User: A lysine in a target loop, flanked by other basic residues, stands out at this site. The target is Si:ch211-284e13.9 from Polypteridae, possibly just one domain of it, and the binder is a nanobody.

Target sequence: MNESNIQKQCPNCRFPISRGTGQSLRTSCAICSTLYRSVFFFCWDCQRKWKSSFANNDNCGNKKCAIRAALLSMAVIEEPSSSVRGCPYFRACPFCYALVTHTNKGCKMISCGQCNKYFCYKCLSKGYCKSCSIVDNTSSLQALDLL

Starting nanobody: EVQLQASGGGLVQAGGSLRLSCAASGRTFGIYIMAWFRQAPGKEREFVTAINWRLGKTSYTDSVKGRFTISRDNAKNTVYLEMNSLKPEDTAVYYCATDRFGYLYDLDDEDEYDYWGQGTQVTVSS

Predicted structure:
């Protein structure tokens, strides 16, 4: 398939939206705007409703925009020698939700640079992890949205 | 458009109870959330509680936990706030607020809510 445009789903109705690179973060969903007869704006990066008092097309007003955008990224660790190959490139610390990455060197157990607690980069377990499978960032996103 | 009517305020002695109502009318399709905010004289408006019935989630600010209960009557498009063990510091104008799109993630952020009621005064005397 041609990958010249990036496709994401509307966070409200899930309808696919395609757009080119270099466009502003402020995005409207035509389906929702028509259905509700009110323009629905959302942030392309963090996938949250655009806050109504923010007129700038590149600042959605969401305090957690950067970390949420990172956790939504489809980027994975591809380094063949990495112990965490195939994991999401970005993780949230399961203790403090600081953004973390892996150096591609060393063990799957890492410490958070912010709170200094250890966790498994593959499965996000807070304790010992003998054998595990790679998890996506879904649980981290859900927990972040609850804060 | 959506219109919100907050009611049920009044004067009550400390330790007493009140029940606030917020009724939604007009174009209510797609509304899954209702929040209460309050503003005391000389203070900024602050979050009190919210209910999101699409996600099955309720949230309360710490100072009202255990004393206030938010609930919903689906048949009447009405949300209630039961306020028990009222204190003088609960004195404020109480506002209800909602949003049309149903996926609010910052329940305590007033910028998430596009529609606001006029408010109802709650006064708690010593």
């Amino acid at each position: 398939m041609n990958e010249s445009n990036i496709q994401k789903q509307c966070p409200n109705c899930r309808f696919p939206i395609s757009r080119g690179t270099g466009q502003s973060l402020r995005t409207s969903c035509a389906i929702c705007s028509t259905l509700y007869r009110s323009v629905f704006f959302f942030c392309w990066d963090c996938q949250r409703k655009w806050k109504s008092s923010f007129a700038n097309n590149d600042n959605c007003g969401n305090k957690k925009c950067a970390i949420r955008a990172a956790l939504l990224s489809m980027a994975v660790i591809e380094e063949p020698s990495s112990s965490v190959r195939g994991c999401p490139y970005f993780r949230a610390c399961p203790f403090c939700y600081a953004l973390v990455t892996h150096t591609n060197k060393g063990c799957k157990m890492i410490s958070c640079g912010q709170c200094n607690k250890y966790f498994c980069y593959k499965c996000l377990s807070k304790g010992y992890c003998k054998s595990c499978s790679i998890v996506d960032n879904t649980s981290s996103l859900q927990a972040l949205d609850l804060l | 458009e959506v219109q919100l009517q907050a009611s049920g305020g009044g004067l009550v002695q400390a330790g007493g109870s009140l029940r606030l109502s917020c009724a939604a009318s007009g174009r209510t399709f797609g509304i899954y959330i209702m929040a209460w905010f309050r503003q005391a004289p000389g203070k900024e408006r602050e979050f009190v509680t919210a209910i999101n019935w699409r996600l099955g989630k309720t949230s309360y600010t710490d100072s009202v936990k255990g004393r206030f209960t938010i609930s919903r009557d689906n048949a009447k498009n009405t949300v209630y706030l039961e306020m028990n063990s009222l204190k003088p510091e609960d004195t404020a104008v109480y506002y209800c607020a909602t949003d049309r799109f149903g996926y609010l993630y910052d329940l305590d952020d007033e910028d998430e809510y596009d529609y606001w009621g006029q408010g109802t005064q709650v006064t708690v005397s010593s």

How do they meet?

Model: Numbering sequentially along each chain, not by an antibody scheme, that lysine is Lys49. It forms salt bridges with Asp99 and Asp114 of the binder's CDR3, while other CDR3 acids pair with target Arg48 and Lys51. The binder's Phe29, Arg100 and Phe101 rest against Tyr36 on a target helix. All structures and outcomes here are computed predictions, with no affinity measurements behind them.

User: Each design is compared with the parent sequence, meaning the best so far. What does Phe101Tyr + Gly102Arg do in the binder's CDR3?

Model: It is inferior by the score. Phe101 lies against target Asn12, Tyr36 and Phe40, and Gly102 has no steady partner. The variant has no reliable pose, and neither swap can be blamed separately.

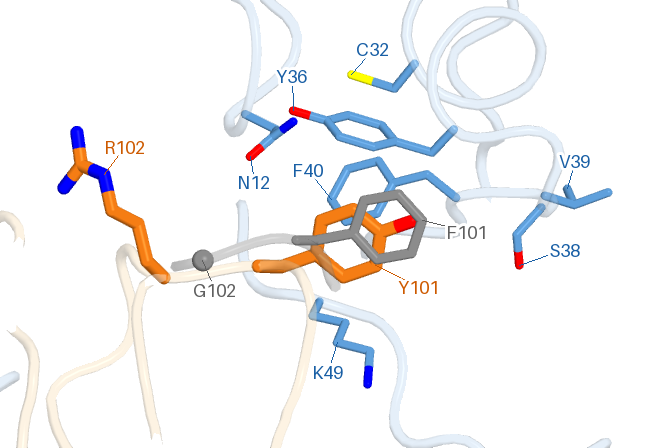
Phe101Tyr + Gly102Arg laid onto the parent's pose near Asn12, Tyr36 and Phe40, with old side chains gray, new ones orange and target residues blue. Only one of the repeated predictions is pictured each time, with dashes for its possible hydrogen bonds; the description keeps to bonds found in a majority of the models.

User: What about Asp99Ile?

Model: By the score, it is far inferior. Isoleucine cannot reproduce the salt bridge to target Lys49, which probably explains why the model cannot place this binder with confidence.

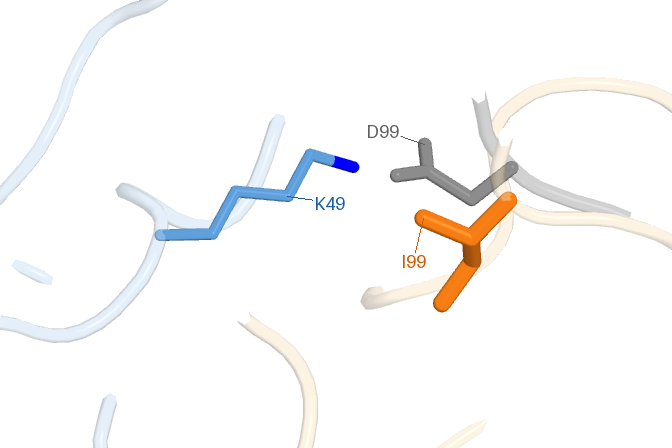
Asp99Ile laid onto the parent's pose beside Lys49.

User: And Gly30Arg, in CDR1?

Model: That design is inferior. Gly30 only grazes target Tyr36, and the arginine version has an uncertain pose. A long side chain may not fit there, though the contacts do not show why.

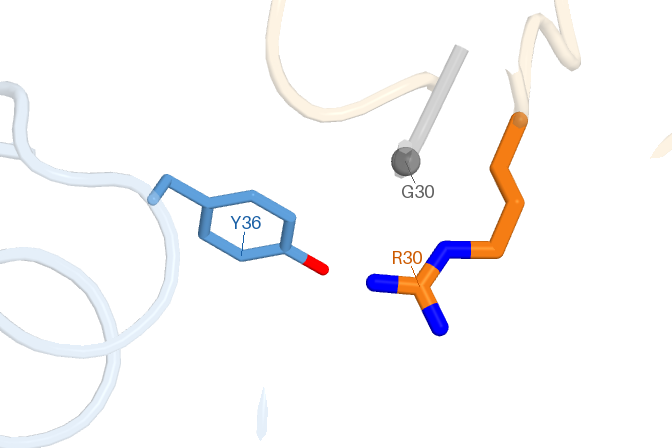
Gly30Arg laid onto the parent's pose beside Tyr36.

User: How does Arg54Leu fare in CDR2?

Model: The score rates it inferior, and no dependable pose emerges. Arg54 merely brushes target Asn12, so its contacts leave the drop unexplained.

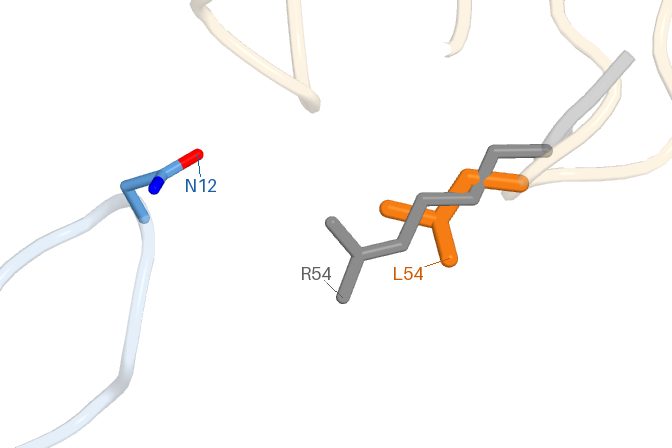
Arg54Leu near Asn12.

User: What happens with Asp99Asn?

Model: It comes out inferior, with unreliable placement. Asparagine keeps roughly aspartate's shape but removes the charge, which suggests that target Lys49 needs an anion here.

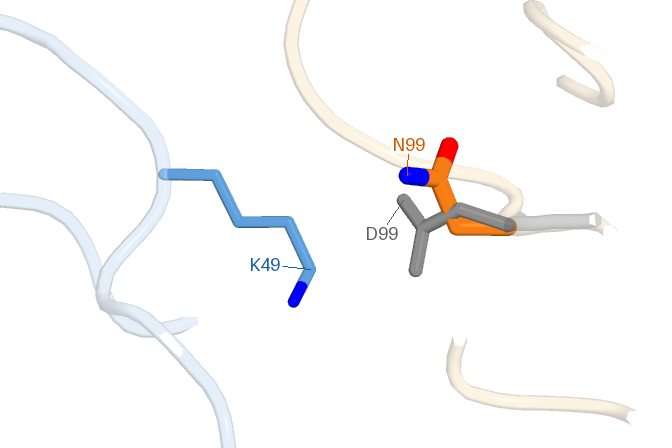
Asp99Asn beside Lys49.

User: And Glu112Thr, further along CDR3?

Model: This design is superior by the score and becomes the parent sequence. Threonine keeps the backbone hydrogen bond to target Lys49 but gives up glutamate's salt bridge to Lys51. Elsewhere, binder Lys57 leaves target Leu146. These losses do not explain the gain, but that bridge appears dispensable, perhaps because other binder acids lie near Lys51.

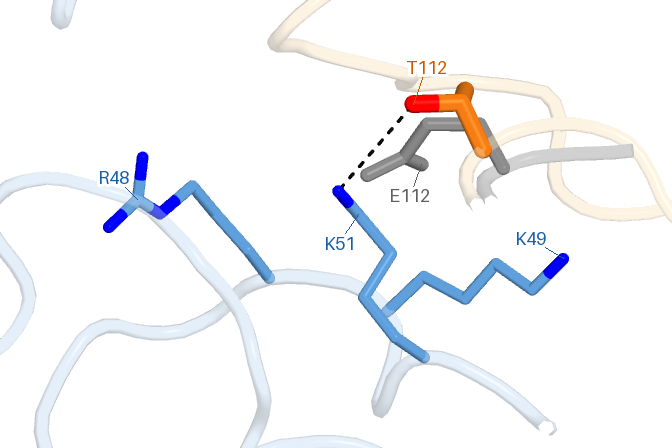
Glu112Thr near Arg48, Lys49 and Lys51.

User: With Thr112 in place, what does Arg100Val give?

Model: A far inferior design, whose pose is in doubt. Arg100 lies against target Tyr36 and Phe40. Its long chain and flat, charged tip suit aromatic rings, which short valine may be unable to reach.

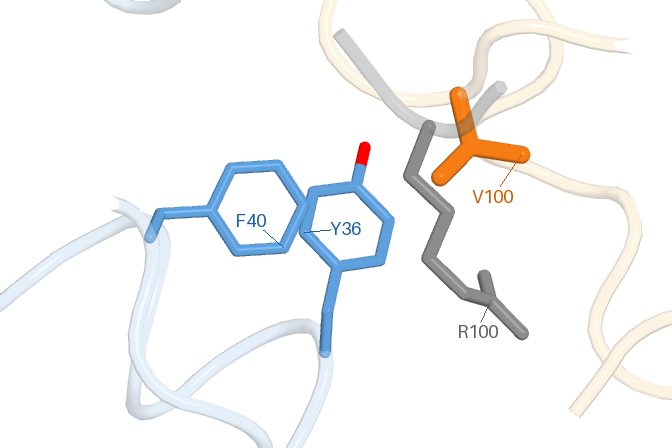
Arg100Val laid onto the parent's pose near Tyr36 and Phe40.

User: What about Asp114Leu?

Model: The score puts it far below the parent sequence. Asp114 makes a salt bridge to target Lys49 and a hydrogen bond to Ser52. Leucine's side chain can make neither, a likely reason that no convincing pose remains.

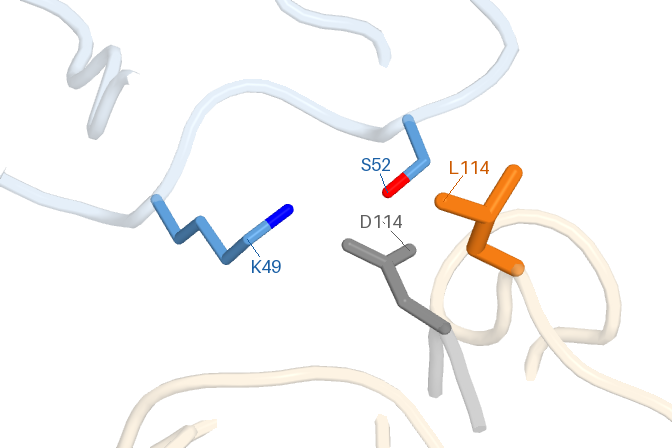
Asp114Leu near Lys49 and Ser52.

User: And Gly102Arg by itself?

Model: It is superior by the score, so Arg102 joins Thr112 in the parent sequence. Gly102 in the Thr112 design has a backbone hydrogen bond to target Asn12. Arginine keeps it and also rests against Asn12, plausibly adding useful contact. The earlier design with this swap also had Tyr101 and Glu112, and either could account for the different result.

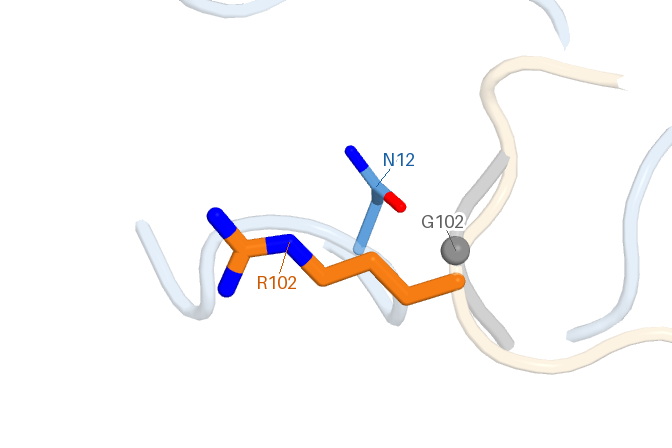
Gly102Arg beside Asn12.

User: How does Phe101Trp + Tyr105Ala compare?

Model: It is far inferior. Trp101 keeps phenylalanine's current partners, target Pro11, Asn12, Phe40, Phe42 and Lys49. Tyr105 lies against target Arg48, Leu146 and Leu147 and hydrogen bonds to Arg68 and the Leu147 backbone, whereas alanine just skims Arg48. Binder Asp111 gains contact with target Lys51. The losses point toward position 105, although the swaps are not separated.

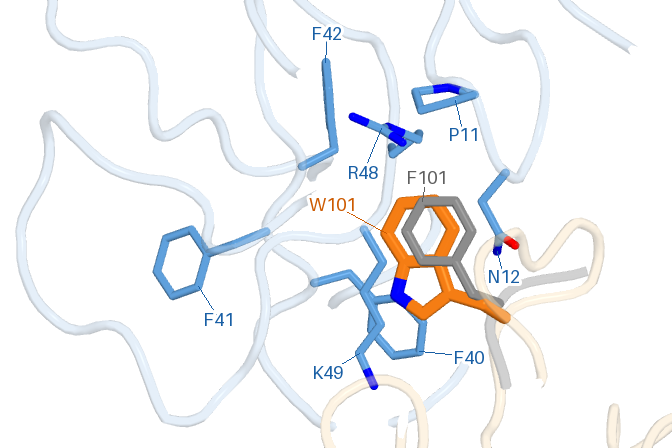
Phe101Trp among Pro11, Asn12, Phe40, Phe42 and Lys49.

User: What does Arg100Ile do?

Model: By the score it is far inferior, with no trustworthy pose. As with valine, a branched hydrocarbon seems a poor substitute for arginine's reach and charge beside target Tyr36 and Phe40.

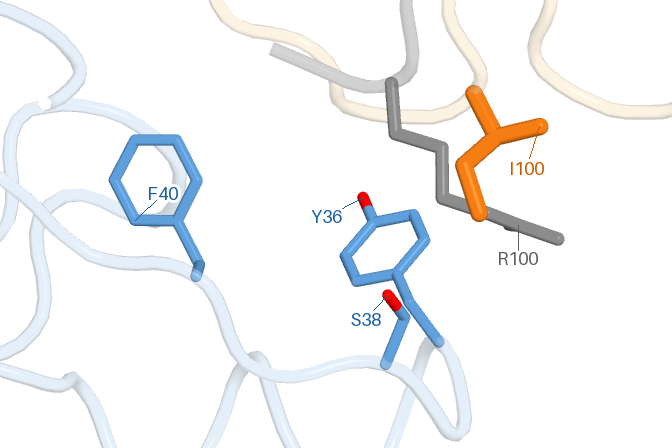
Arg100Ile near Tyr36 and Phe40.

User: And Tyr105Trp + Asp106Asn?

Model: That pair is far inferior too. Of tyrosine's partners, tryptophan retains only target Arg48. Asn106 trades the salt bridge to target Lys51 for glancing contact with Lys51, Asn62 and Lys63. Either loss could contribute.

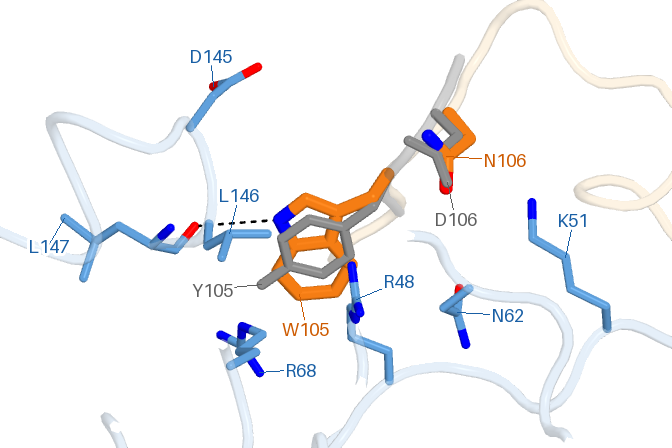
Tyr105Trp + Asp106Asn near Arg48, Lys51, Arg68 and Leu147.

User: What about Phe101Tyr + Tyr105Pro?

Model: The result is far inferior by the score. Tyr101 holds target Asn12, Phe40 and Lys49 but loses Pro11 and Phe42. Pro105, lacking tyrosine's reach and hydroxyl, only grazes target Arg48, Asp145 and Leu147. A new backbone hydrogen bond from binder Arg100 to target Tyr36 apparently does not compensate.

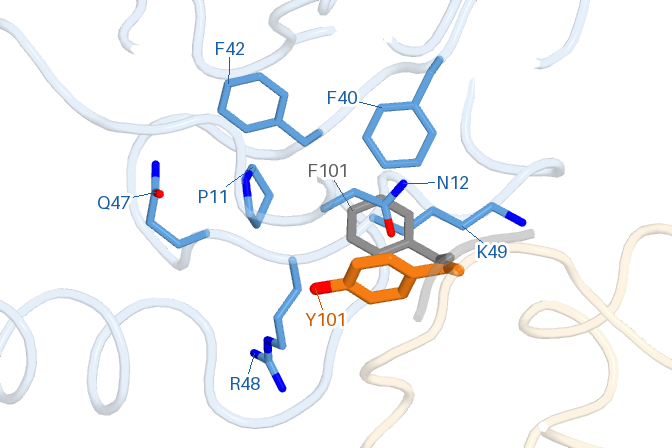
Phe101Tyr near Pro11, Asn12, Phe40, Phe42 and Lys49.

User: How does Tyr105Glu fare?

Model: It is far inferior, and its placement is uncertain. Glutamate could in principle pair with target Arg48 or Arg68, but it offers no ring for Leu146 and Leu147. This single swap suggests that tyrosine's packing matters in this pose.

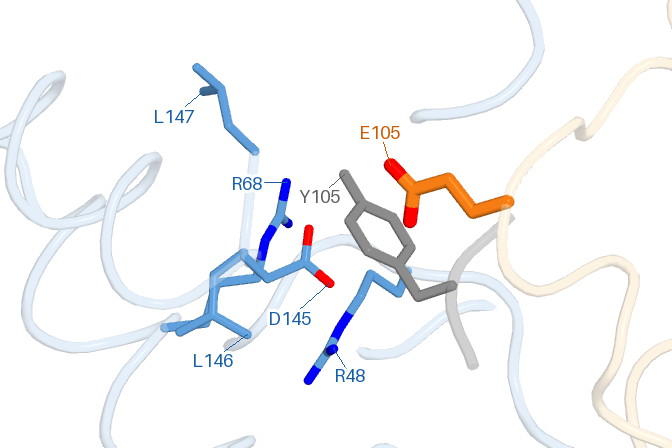
Tyr105Glu near Arg48, Arg68, Leu146 and Leu147.

User: And Tyr103Asp?

Model: The score finds it inferior. Tyr103 lightly touches target Pro11, Asn12 and Arg14, while aspartate brushes only Pro11. Binder Phe101 also loses target Phe42, and binder Tyr105 loses its hydrogen bond to the Leu147 backbone, so the cost may be indirect.

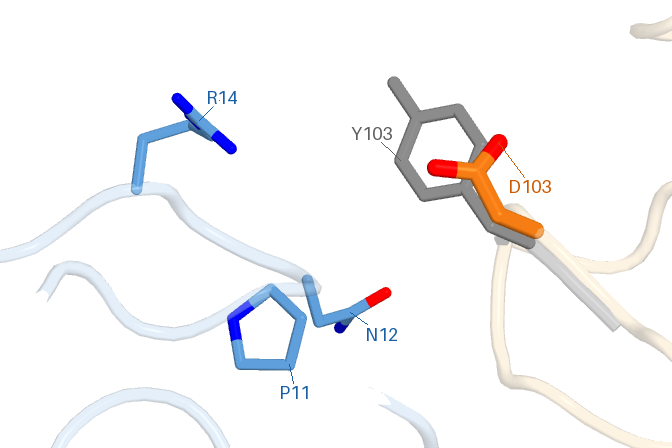
Tyr103Asp near Pro11, Asn12 and Arg14.

User: What does Asp99Glu give?

Model: A far inferior design that the model cannot position reliably. The charge stays, but the chain is longer. Taken with isoleucine and asparagine, this suggests that the bridge to target Lys49 needs both aspartate's charge and its length.

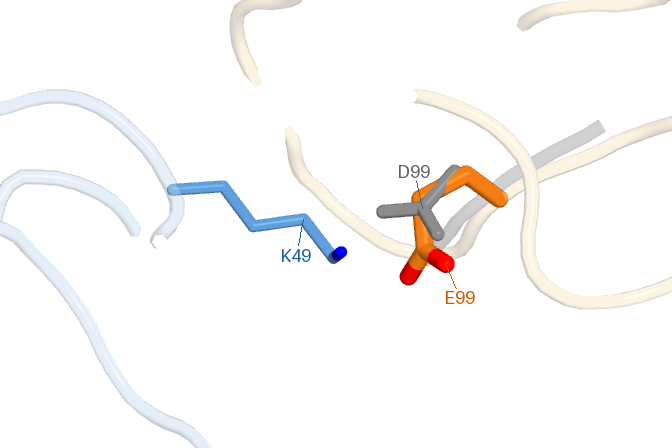
Asp99Glu beside Lys49.

User: What about Asp106Tyr?

Model: It is far inferior by the score and has no settled pose. A bulky, neutral ring replaces the acid paired with target Lys51, which probably suits this basic patch poorly.

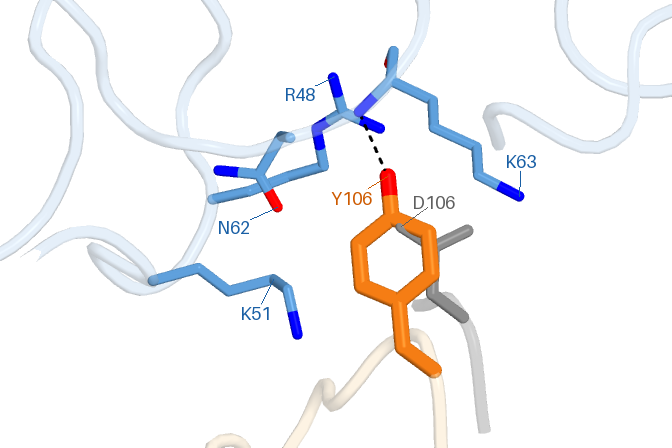
Asp106Tyr near Arg48, Lys51 and Lys63.

User: And Phe101Gly + Tyr103Asp?

Model: This design is superior by the score and becomes the parent sequence. The pose shifts. Gly101 gives up phenylalanine's packing and only skims target Asn12 and Tyr36. Asp103 leaves tyrosine's loose contacts to lie against target Arg48 and Lys49, hydrogen bonding to the Lys49 backbone.

Binder Lys57 gains a salt bridge to target Asp145 and a hydrogen bond to the Leu147 backbone, and binder Arg100 gains a backbone hydrogen bond to target Lys49. Binder Tyr105 loses target Arg48 and its hydrogen bonds to Arg68 and Leu147. Since Tyr103Asp alone is inferior, glycine may free the loop to bring the acid toward the basic patch, but Phe101Gly is never tested alone.

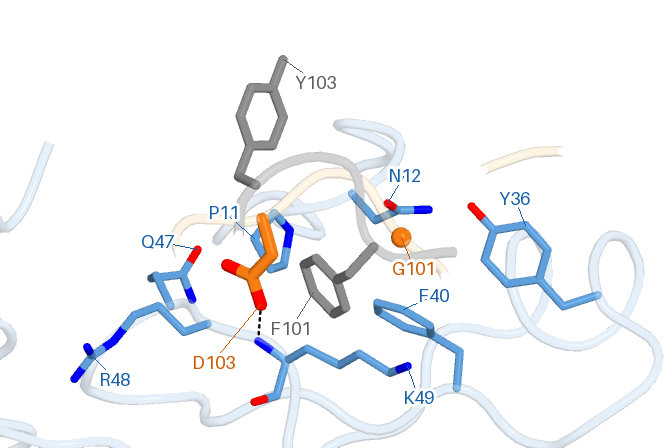
Phe101Gly + Tyr103Asp near Asn12, Tyr36, Arg48 and Lys49.

User: Which design is best overall?

Model: The one carrying Phe101Gly + Gly102Arg + Tyr103Asp + Glu112Thr. It is far superior to the start by the score, and its interface is predicted with confidence.

Final nanobody: EVQLQASGGGLVQAGGSLRLSCAASGRTFGIYIMAWFRQAPGKEREFVTAINWRLGKTSYTDSVKGRFTISRDNAKNTVYLEMNSLKPEDTAVYYCATDRGRDLYDLDDEDTYDYWGQGTQVTVSS

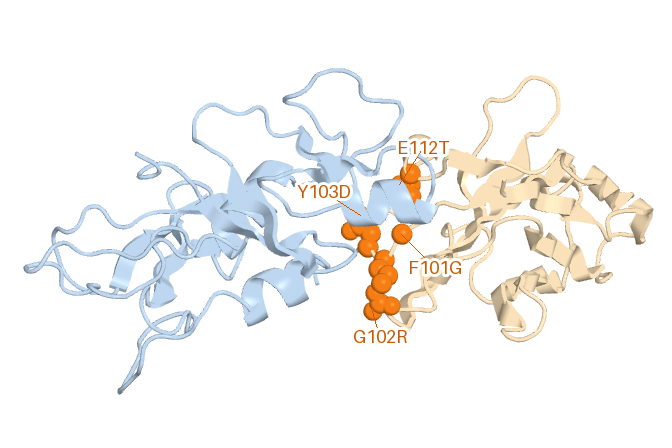
The final complex, with the target pale blue, the binder pale orange and side chains that differ from the start as orange spheres.

User: So what does this target want from a binder?

Model: The predictions favor well-placed aspartates facing its basic loops. Binder Asp99 and Asp114 hold target Lys49, and Asp106 bridges to Arg48 and Lys51. Binder Asp108, Asp109 and Asp111 extend that face to target Lys63, Lys51 and Ser53, respectively, though no swap tests them. Position 112 does better with threonine than with its original acid.

Around that core, the predictions favor binder Arg100 against target Tyr36, with Phe29 alongside, and binder Arg102 at target Asn12. Asp103 is favored when paired with Gly101. Binder Tyr105 covers target Leu146 and Leu147 before the pose shifts, and Leu104 covers them afterward, with Lys57 pairing with target Asp145.

They disfavor neutral replacements at binder positions 99, 106 and 114, a longer acid at 99, branched hydrocarbons at 100, arginine at 30 and leucine at 54. Every design replacing Tyr105 also falls behind, though all of those precede the shift in pose.